# Fitting a nanobody to an acidic, partly hydrophobic face of acyl carrier protein

A hydrophobic patch bordered by carboxylates poses a two-part problem: a binder must cover nonpolar side chains while leaving the neighbouring charges solvated or paired. The acyl carrier protein from Chloroflexota presents such a site, formed by helices and their connecting loops. The effects reported here, structures and outcomes alike, came from a structure prediction model and may not correspond to real binding.

Target sequence: MSVSPSVEETVKKIVMRIVRKKEDEYSPNATFEDMKADSLDIVQILVAVEDTYDIEIPDEDLEDVTDMESFVTVIERIIAEKE

Starting nanobody (VHH): QVQLVESGGGLVQAGASLRLSCAASGSSLGRSRILLGWYRQAPGKQRELVAAIPYAIPPANYADSVKGRFTISRDRAKNMVYLQMNSLKPEDTAVYYCNFKVFRPHYSEDSWGQGTQVTVSS

Folding the sequences together gives this model.
Amino acid sequence: MSVSPSVEETVKKIVMRIVRKKEDEYSPNATFEDMKADSLDIVQILVAVEDTYDIEIPDEDLEDVTDMESFVTVIERIIAEKE
Amino acid sequence: QVQLVESGGGLVQAGASLRLSCAASGSSLGRSRILLGWYRQAPGKQRELVAAIPYAIPPANYADSVKGRFTISRDRAKNMVYLQMNSLKPEDTAVYYCNFKVFRPHYSEDSWGQGTQVTVSS
């Protein structure tokens, strides 16, 4: 039986692993540009999140994403809508 | 299957501008998993990345040789990708290819256009 971390904790681990930074450099207010994510990093983050939760994030839902907190909020909403 | 059609290439003098367009058609599955790109290949050289932008979230990246001169953009409603090329140099002469890279957790799939020739004379 596995432990189910929060969406924020899961997203933090995925993002920081892909951008190759330590988790203590994470901030909910950071943008992808603040974390030096390049275009490939961003796509890989999206793929990993969608794979982890077995979801598909609509392009429209990402239009309002400005920082990690808004990104996490979108993901939480989509997960909740599946249930 | 994604089909890509480039347009906008041509012969221009150094210092001129061109705008390349790429029309995409076909499957839209996994749009958030798509990296859009422009590559170029000069005679006798390997194909190199010029610019890339994620389909879903917009920070683009560029090759050092084109930063400040080229801009990649996309129109998600029309499934179009653009490359605005300003201050063209003879060194920019190449065949330019549009690329859609679809990512899976452990591999990626590429779709390529046929290419459009850009020739910059001195």
């Amino acid at each position: 039986m596995s432990v189910s971390p929060s969406v924020e904790e899961t997203v933090k681990k995925i993002v920081m692993r892909i951008v190759r930074k330590k988790e203590d450099e994470y901030s909910p207010n950071a943008t992808f540009e603040d974390m030096k994510a390049d275009s490939l990093d961003i796509v890989q983050i999206l793929v990993a999140v969608e794979d982890t939760y077995d979801i598909e994030i609509p392009d429209e839902d990402l239009e309002d994403v400005t920082d990690m907190e808004s990104f996490v909020t979108v993901i939480e909403r989509i997960i909740a809508e599946k249930e | 299957q994604v089909q890509l059609v480039e347009s906008g290439g041509g012969l221009v003098q150094a210092g001129a501008s061109l705008r390349l367009s790429c029309a995409a058609s076909g499957s839209s599955l996994g749009r958030s998993r798509i990296l859009l790109g422009w590559y170029r290949q000069a005679p006798g050289k390997q194909r190199e990345l010029v610019a890339a932008i994620p389909y879903a979230i917009p920070p683009a990246n560029y090759a050092d040789s084109v930063k400040g001169r080229f801009t990649i953009s996309r129109d998600r409603a029309k499934n179009m990708v653009y490359l605005q090329m300003n201050s063209l140099k003879p060194e920019d002469t190449a065949v330019y290819y549009c690329n859609f890279k679809v990512f899976r957790p452990h591999y990626s799939e590429d779709s390529w256009g046929q290419g459009t020739q850009v020739t910059v004379s001195s």

Both chains are numbered sequentially, without an antibody numbering scheme, and all edits were made to the binder. Initially, binder Leu35, Pro54, Ile57 and Phe103 covered a patch including target Leu40, Ile42, Val43 and Leu46. Binder Asn61 hydrogen-bonded to target Ser39, while binder Arg33 and framework Arg76 paired with target Glu50 and Glu63, respectively. Each variant was compared with the baseline, the best design up to that point.

## R33I and F103L

Combining R33I in CDR1 with F103L in CDR3 left predicted affinity about the same, and the baseline stood. Binder Ile33 exchanged the salt bridge to target Glu50 for broader packing over Val43, Leu46, Val47 and Glu50. The smaller binder Leu103 kept target Val43 but lost Leu40. Gains and losses may have cancelled.

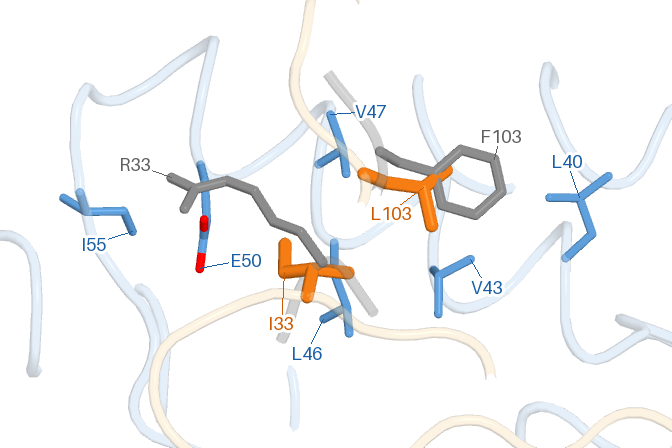
R33I and F103L beside target Leu40, Val43, Leu46, Val47 and Glu50, with old side chains gray, new ones orange and target residues blue. In every panel, a dashed line is a polar contact in that particular model; the text goes by what most predictions agree on, which may be fewer bonds.

## S32A and P59V

With S32A in CDR1 and P59V in CDR2, the design ranked far better and became the baseline. The contacts did not explain this. Binder position 32 made no steady contact before or after, and binder Val59, like the proline, packed against target Glu33 and Ile42 and hydrogen-bonded through its backbone to Ser39.

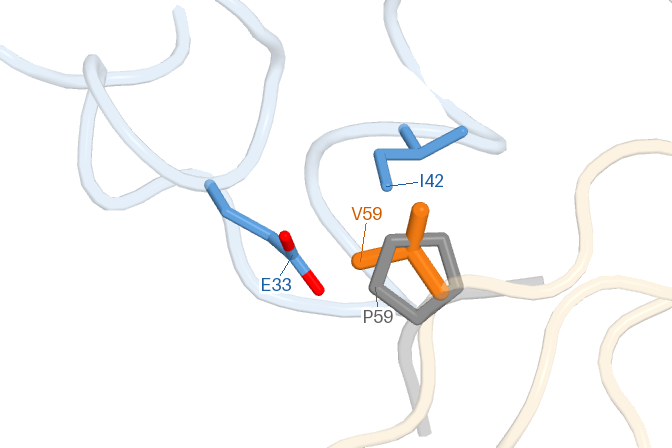
P59V beside target Glu33 and Ile42.

## P54Y and A56G

The CDR2 edits P54Y and A56G were expected to reduce affinity and were discarded. Binder Tyr54 reached target Leu46 and hydrogen-bonded to Asp59, keeping Val43 but leaving the proline's other partners, Ser39 and Ile42. Binder position 56 remained marginal as glycine. Binder Ala52 also lost its backbone hydrogen bond to target Ser39, suggesting that the bulky ring or the flexible glycine had displaced the loop.

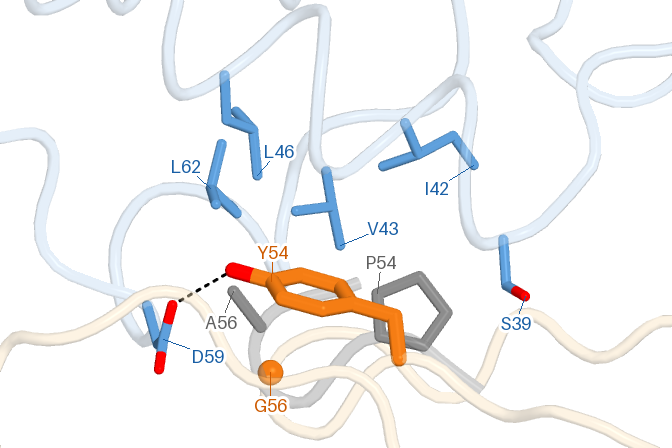
P54Y and A56G with target Ser39, Ile42, Val43, Leu46 and Asp59.

## I57E

After I57E in CDR2, the modelled interface deteriorated sharply, and the edit was rejected. Binder Ile57 had nestled among target Phe32, Ile42 and Leu46, whereas the glutamate variant could not be placed reliably. Burying a carboxylate among nonpolar groups costs hydration without supplying a partner, which probably accounted for the result.

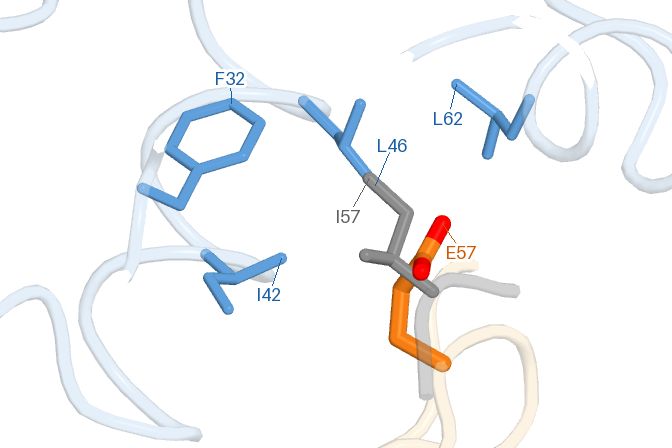
I57E with target Phe32, Ile42, Leu46 and Leu62.

## R31I and R33H

The CDR1 pair R31I and R33H ranked level with the baseline and was not retained. Binder Ile31 lost the arginine's contact with target Glu56. Binder His33 kept target Val47 and hydrogen-bonded to Glu50, but gave up salt bridges to Glu50 and Asp59. New packing of binder Ala32 on target Ile57, and binder Ala56 on target Asp59 and Leu62, may have compensated.

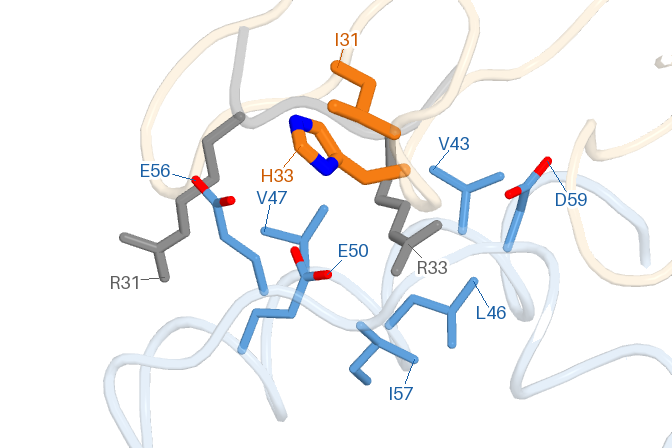
R31I and R33H near target Val47, Glu50, Glu56 and Asp59.

## R33Y and N61Y

Introducing R33Y in CDR1 and N61Y in CDR2 made predicted affinity far lower, so neither was kept. No dependable binding geometry emerged. The edits removed both the salt bridges of binder Arg33 and the hydrogen bonds from binder Asn61 to target Ser39, and either loss, or the added bulk, could have been responsible.

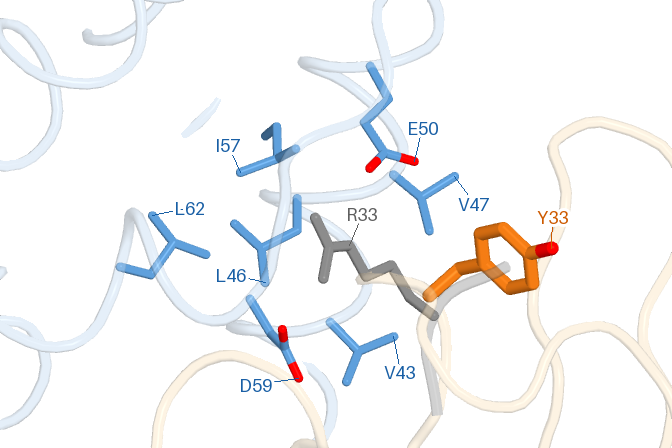
R33Y with target Leu46, Val47, Glu50 and Asp59.

## Y55R

The CDR2 edit Y55R was expected to enhance affinity and entered the baseline. Binder Tyr55 had simply rested against target Asp59; arginine formed a salt bridge with it, and binder Ala56 gained contact there too. A long, positively charged side chain apparently suited this acidic border better than an aromatic ring.

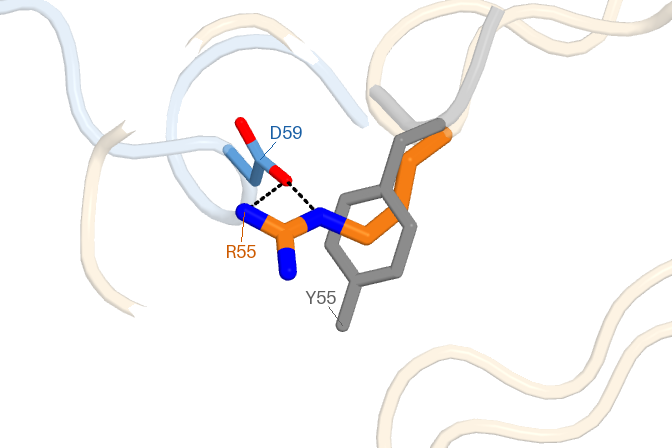
Y55R beside target Asp59.

## R31F and R33S

R31F with R33S, both in CDR1, produced no appreciable change in ranking, and the baseline remained. Binder Phe31 left target Pro58 and only grazed the surface, while binder Ser33 reduced the arginine's extensive contacts to a hydrogen bond with target Glu50. However, binder Gly30 and Ala32 formed main-chain hydrogen bonds with target Asp59 and Ile57, respectively. Backbone pairing may have substituted for the lost side-chain interactions.

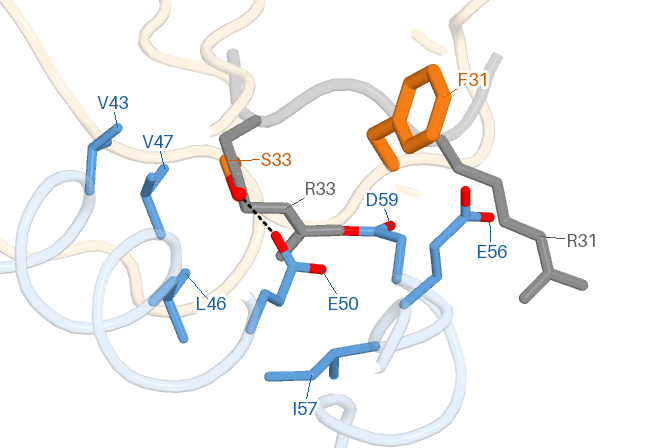
R31F and R33S near target Glu50, Glu56, Ile57 and Asp59.

## A60S

Predicted affinity was essentially unchanged by A60S in CDR2, which was set aside. Binder Ala60 had only brushed target Ser39, and the new hydroxyl found no steady partner. Binder Asn61 lost its packing on target Asp38 at little apparent cost.

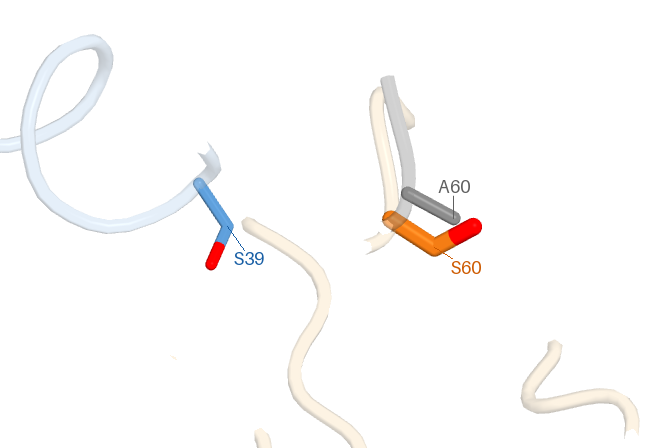
A60S near target Ser39.

## R31S

On its own, R31S in CDR1 ranked about the same and was not adopted. Binder position 31 lost its contact with target Pro58, and binder Arg33 lost its salt bridge to target Asp59. In exchange, binder Gly30 paired with the backbone of that aspartate and binder Ala32 met target Ile57. CDR1 seemed to have alternative arrangements of similar merit.

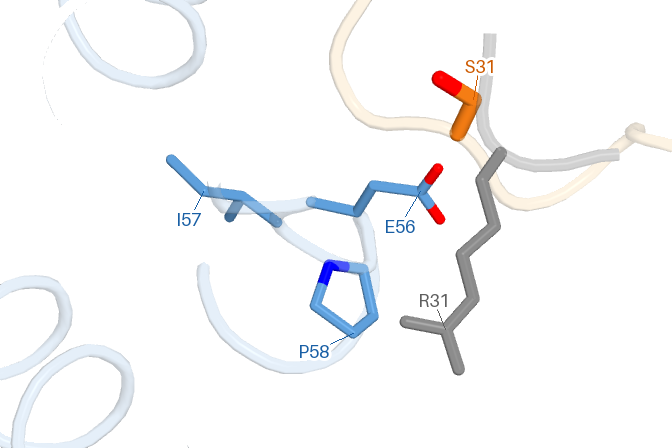
R31S beside target Glu56, Ile57 and Pro58.

## I53Y and N61Y

The variant carrying I53Y and N61Y in CDR2 was predicted to bind far worse and was dropped. Binder position 53 went from marginal contact to none that persisted. Binder Tyr61 scarcely reached target Ser39, whose side chain and backbone had both hydrogen-bonded to asparagine. A large ring probably could not reproduce that close polar fit, although I53Y may have contributed.

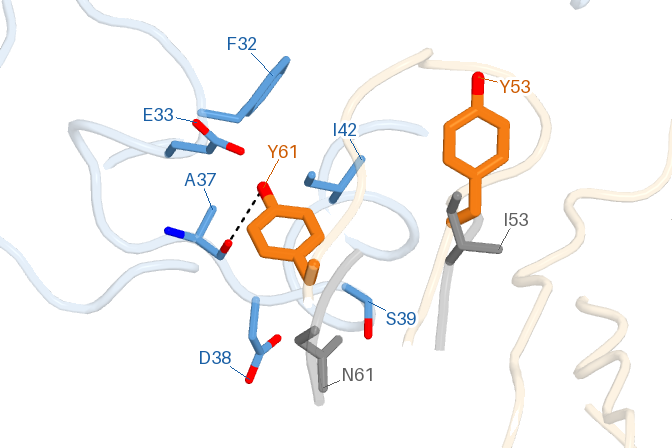
I53Y and N61Y with target Asp38, Ser39 and Ile42.

## I34Y and N61L

Pairing I34Y in CDR1 with N61L in CDR2 also ranked far worse, leaving the baseline in place. Binder Tyr34 lost the isoleucine's faint contact with target Val43. Leucine approximates asparagine in size but has no polar group, and binder position 61 again lost its hydrogen bonds to target Ser39. This recurring loss implicated the amide, though Asn61 was never edited alone.

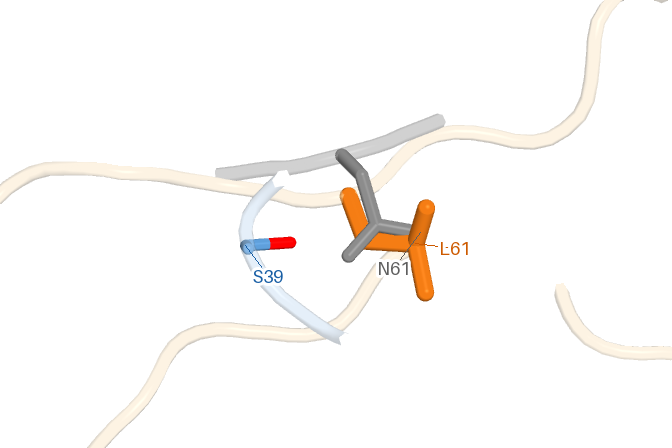
N61L near target Ser39, with the old binder laid onto the new pose.

## L35S and A56N

L35S in CDR1 together with A56N in CDR2 was expected to reduce affinity greatly, and both were abandoned. Binder Ser35 and Asn56 gained hydrogen bonds to target Ser39 and Asp59, respectively. Yet the serine no longer covered target Leu40 and Val43 as leucine had, and binder Arg55 lost its salt bridge. The new hydrogen bonds apparently could not repay these losses.

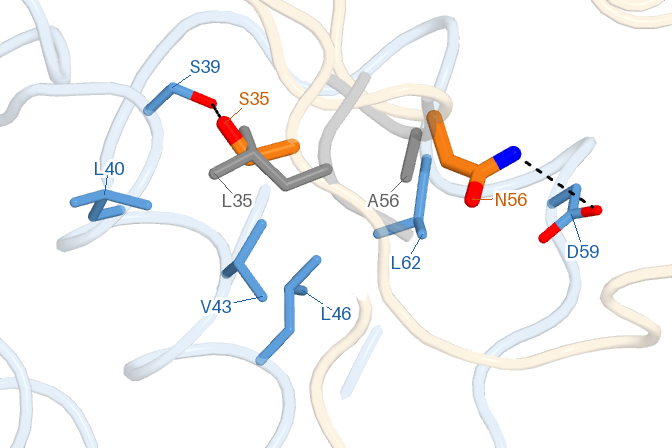
L35S and A56N with target Ser39, Leu40, Val43 and Asp59.

## R31T and P54A

With R31T in CDR1 and P54A in CDR2, the modelled interface improved, giving a new baseline. Binder Thr31 left target Pro58 and made only glancing contacts, while binder Ala54 kept target Ser39 and Ile42 but released Val43. Binder Gly30 and Ala32 paired with the backbone of target Asp59 and Ile57, as binder Arg33 withdrew from both. Similar pairing had earlier brought no gain, so it was an incomplete explanation, and neither edit could be credited alone.

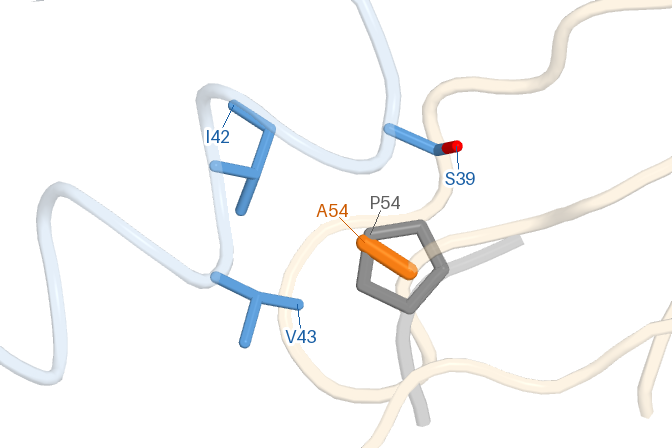
P54A beside target Ser39, Ile42 and Val43.

## K101E and V102L

The CDR3 edits K101E and V102L left the ranking about where it was and were not carried forward. Neither binder position engaged the target steadily before or after, which probably explained why even a charge reversal was tolerated.

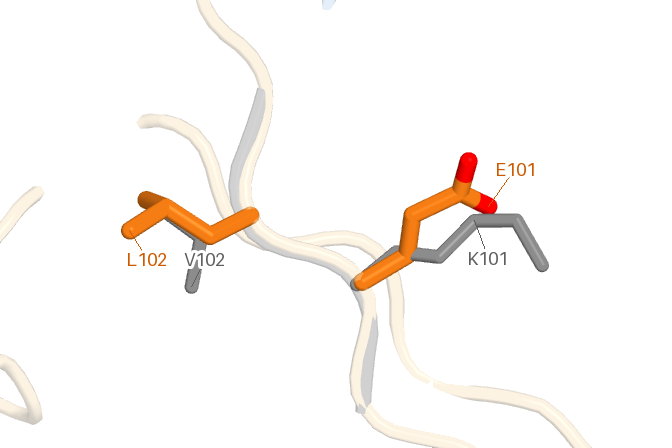
K101E and V102L, with no target residue close enough to be drawn.

## T31S and A32S

For T31S with A32S in CDR1, predicted affinity held steady, as did the baseline. Binder position 31 stayed peripheral. Binder Ser32 preserved the alanine's contacts with target Ile57 and added hydrogen bonds to that residue's backbone and to target Glu50. Such bonds may merely have replaced those made with water.

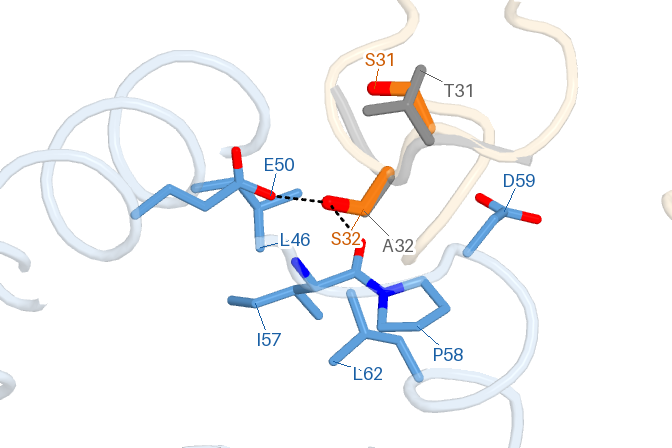
T31S and A32S near target Glu50, Ile57 and Asp59.

## V59P

Restoring proline in CDR2 through V59P made predicted affinity far lower, so valine stayed. Binder Val59 had packed against target Asp38 and Ile42, whereas proline met only Glu33, and binder Ala54 lost contact with target Ser39. Valine's branched side chain or less constrained backbone may have seated the loop better. Given the tolerance of serine at binder position 32, this reversal suggested that P59V had driven the earlier large gain.

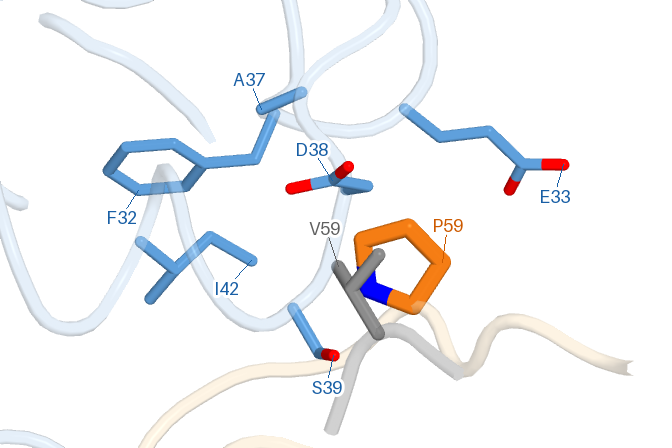
V59P with target Glu33, Asp38, Ser39 and Ile42.

## V59R and R104V

V59R in CDR2 with R104V in CDR3 was predicted to bind far worse and was rejected. Binder Arg59 kept target Ile42, traded Asp38 for Glu33 and hydrogen-bonded to the backbone of Ala37, but formed no salt bridge. Binder position 104 only skimmed target Val47 in either form, and the CDR1 backbone pairing disappeared. A poor fit of the long arginine was plausible, though R104V could not be excluded.

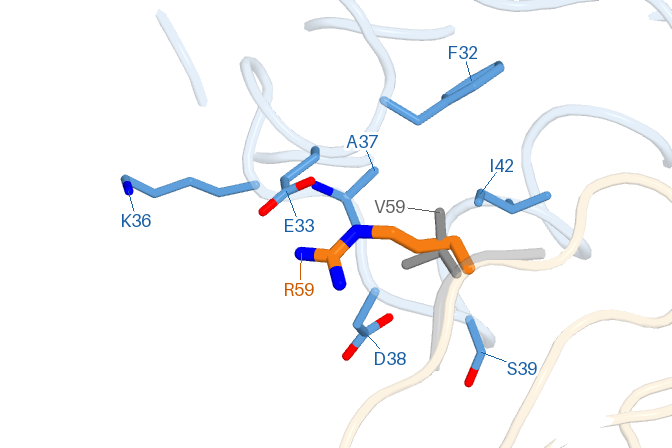
V59R with target Glu33, Ala37, Asp38 and Ile42.

## The resulting design

The best design carried R31T, S32A, P54A, Y55R and P59V. It ranked far better than the starting nanobody, and its interface was predicted with confidence.

Final sequence: QVQLVESGGGLVQAGASLRLSCAASGSSLGTARILLGWYRQAPGKQRELVAAIARAIPVANYADSVKGRFTISRDRAKNMVYLQMNSLKPEDTAVYYCNFKVFRPHYSEDSWGQGTQVTVSS

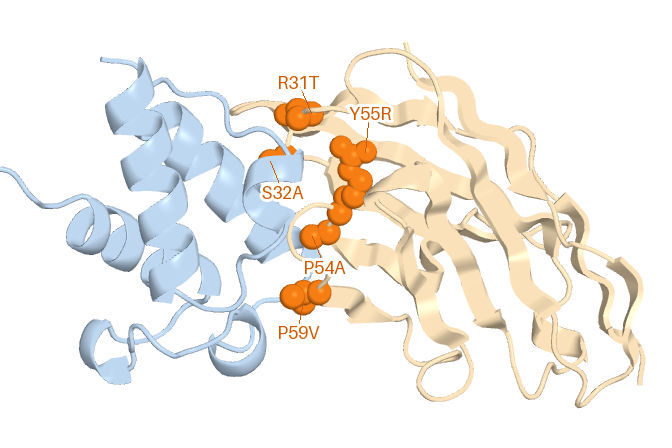
The final complex, with the target pale blue, the binder pale orange and side chains that differ from the start as orange spheres.

## What the target wants from a binder

The predictions favored nonpolar side chains over the central patch: binder Ile57 against target Phe32 and Ile42, compact binder Val59 against target Asp38 and Ile42, and binder Leu35 against target Val43. Binder Phe103 and Pro105 extended this cover to target Leu40 and Val47, and a small residue sufficed at binder position 54.

At the edges, they favored the amide of binder Asn61 beside target Ser39 and the positive charge of binder Arg55 beside target Asp59. Binder Arg33 and Arg76 supplied further salt bridges, although position 33 accepted isoleucine, histidine or serine in paired edits. Binder positions 31, 32, 60, 101 and 102 tolerated the replacements tried.

The clearest things to avoid were a carboxylate at binder position 57 and proline at 59. Paired edits also argued against removing the Asn61 amide, replacing Leu35 with a small polar residue, or placing tyrosine at 54 or arginine at 59. Added hydrogen bonds alone did not reliably raise predicted affinity.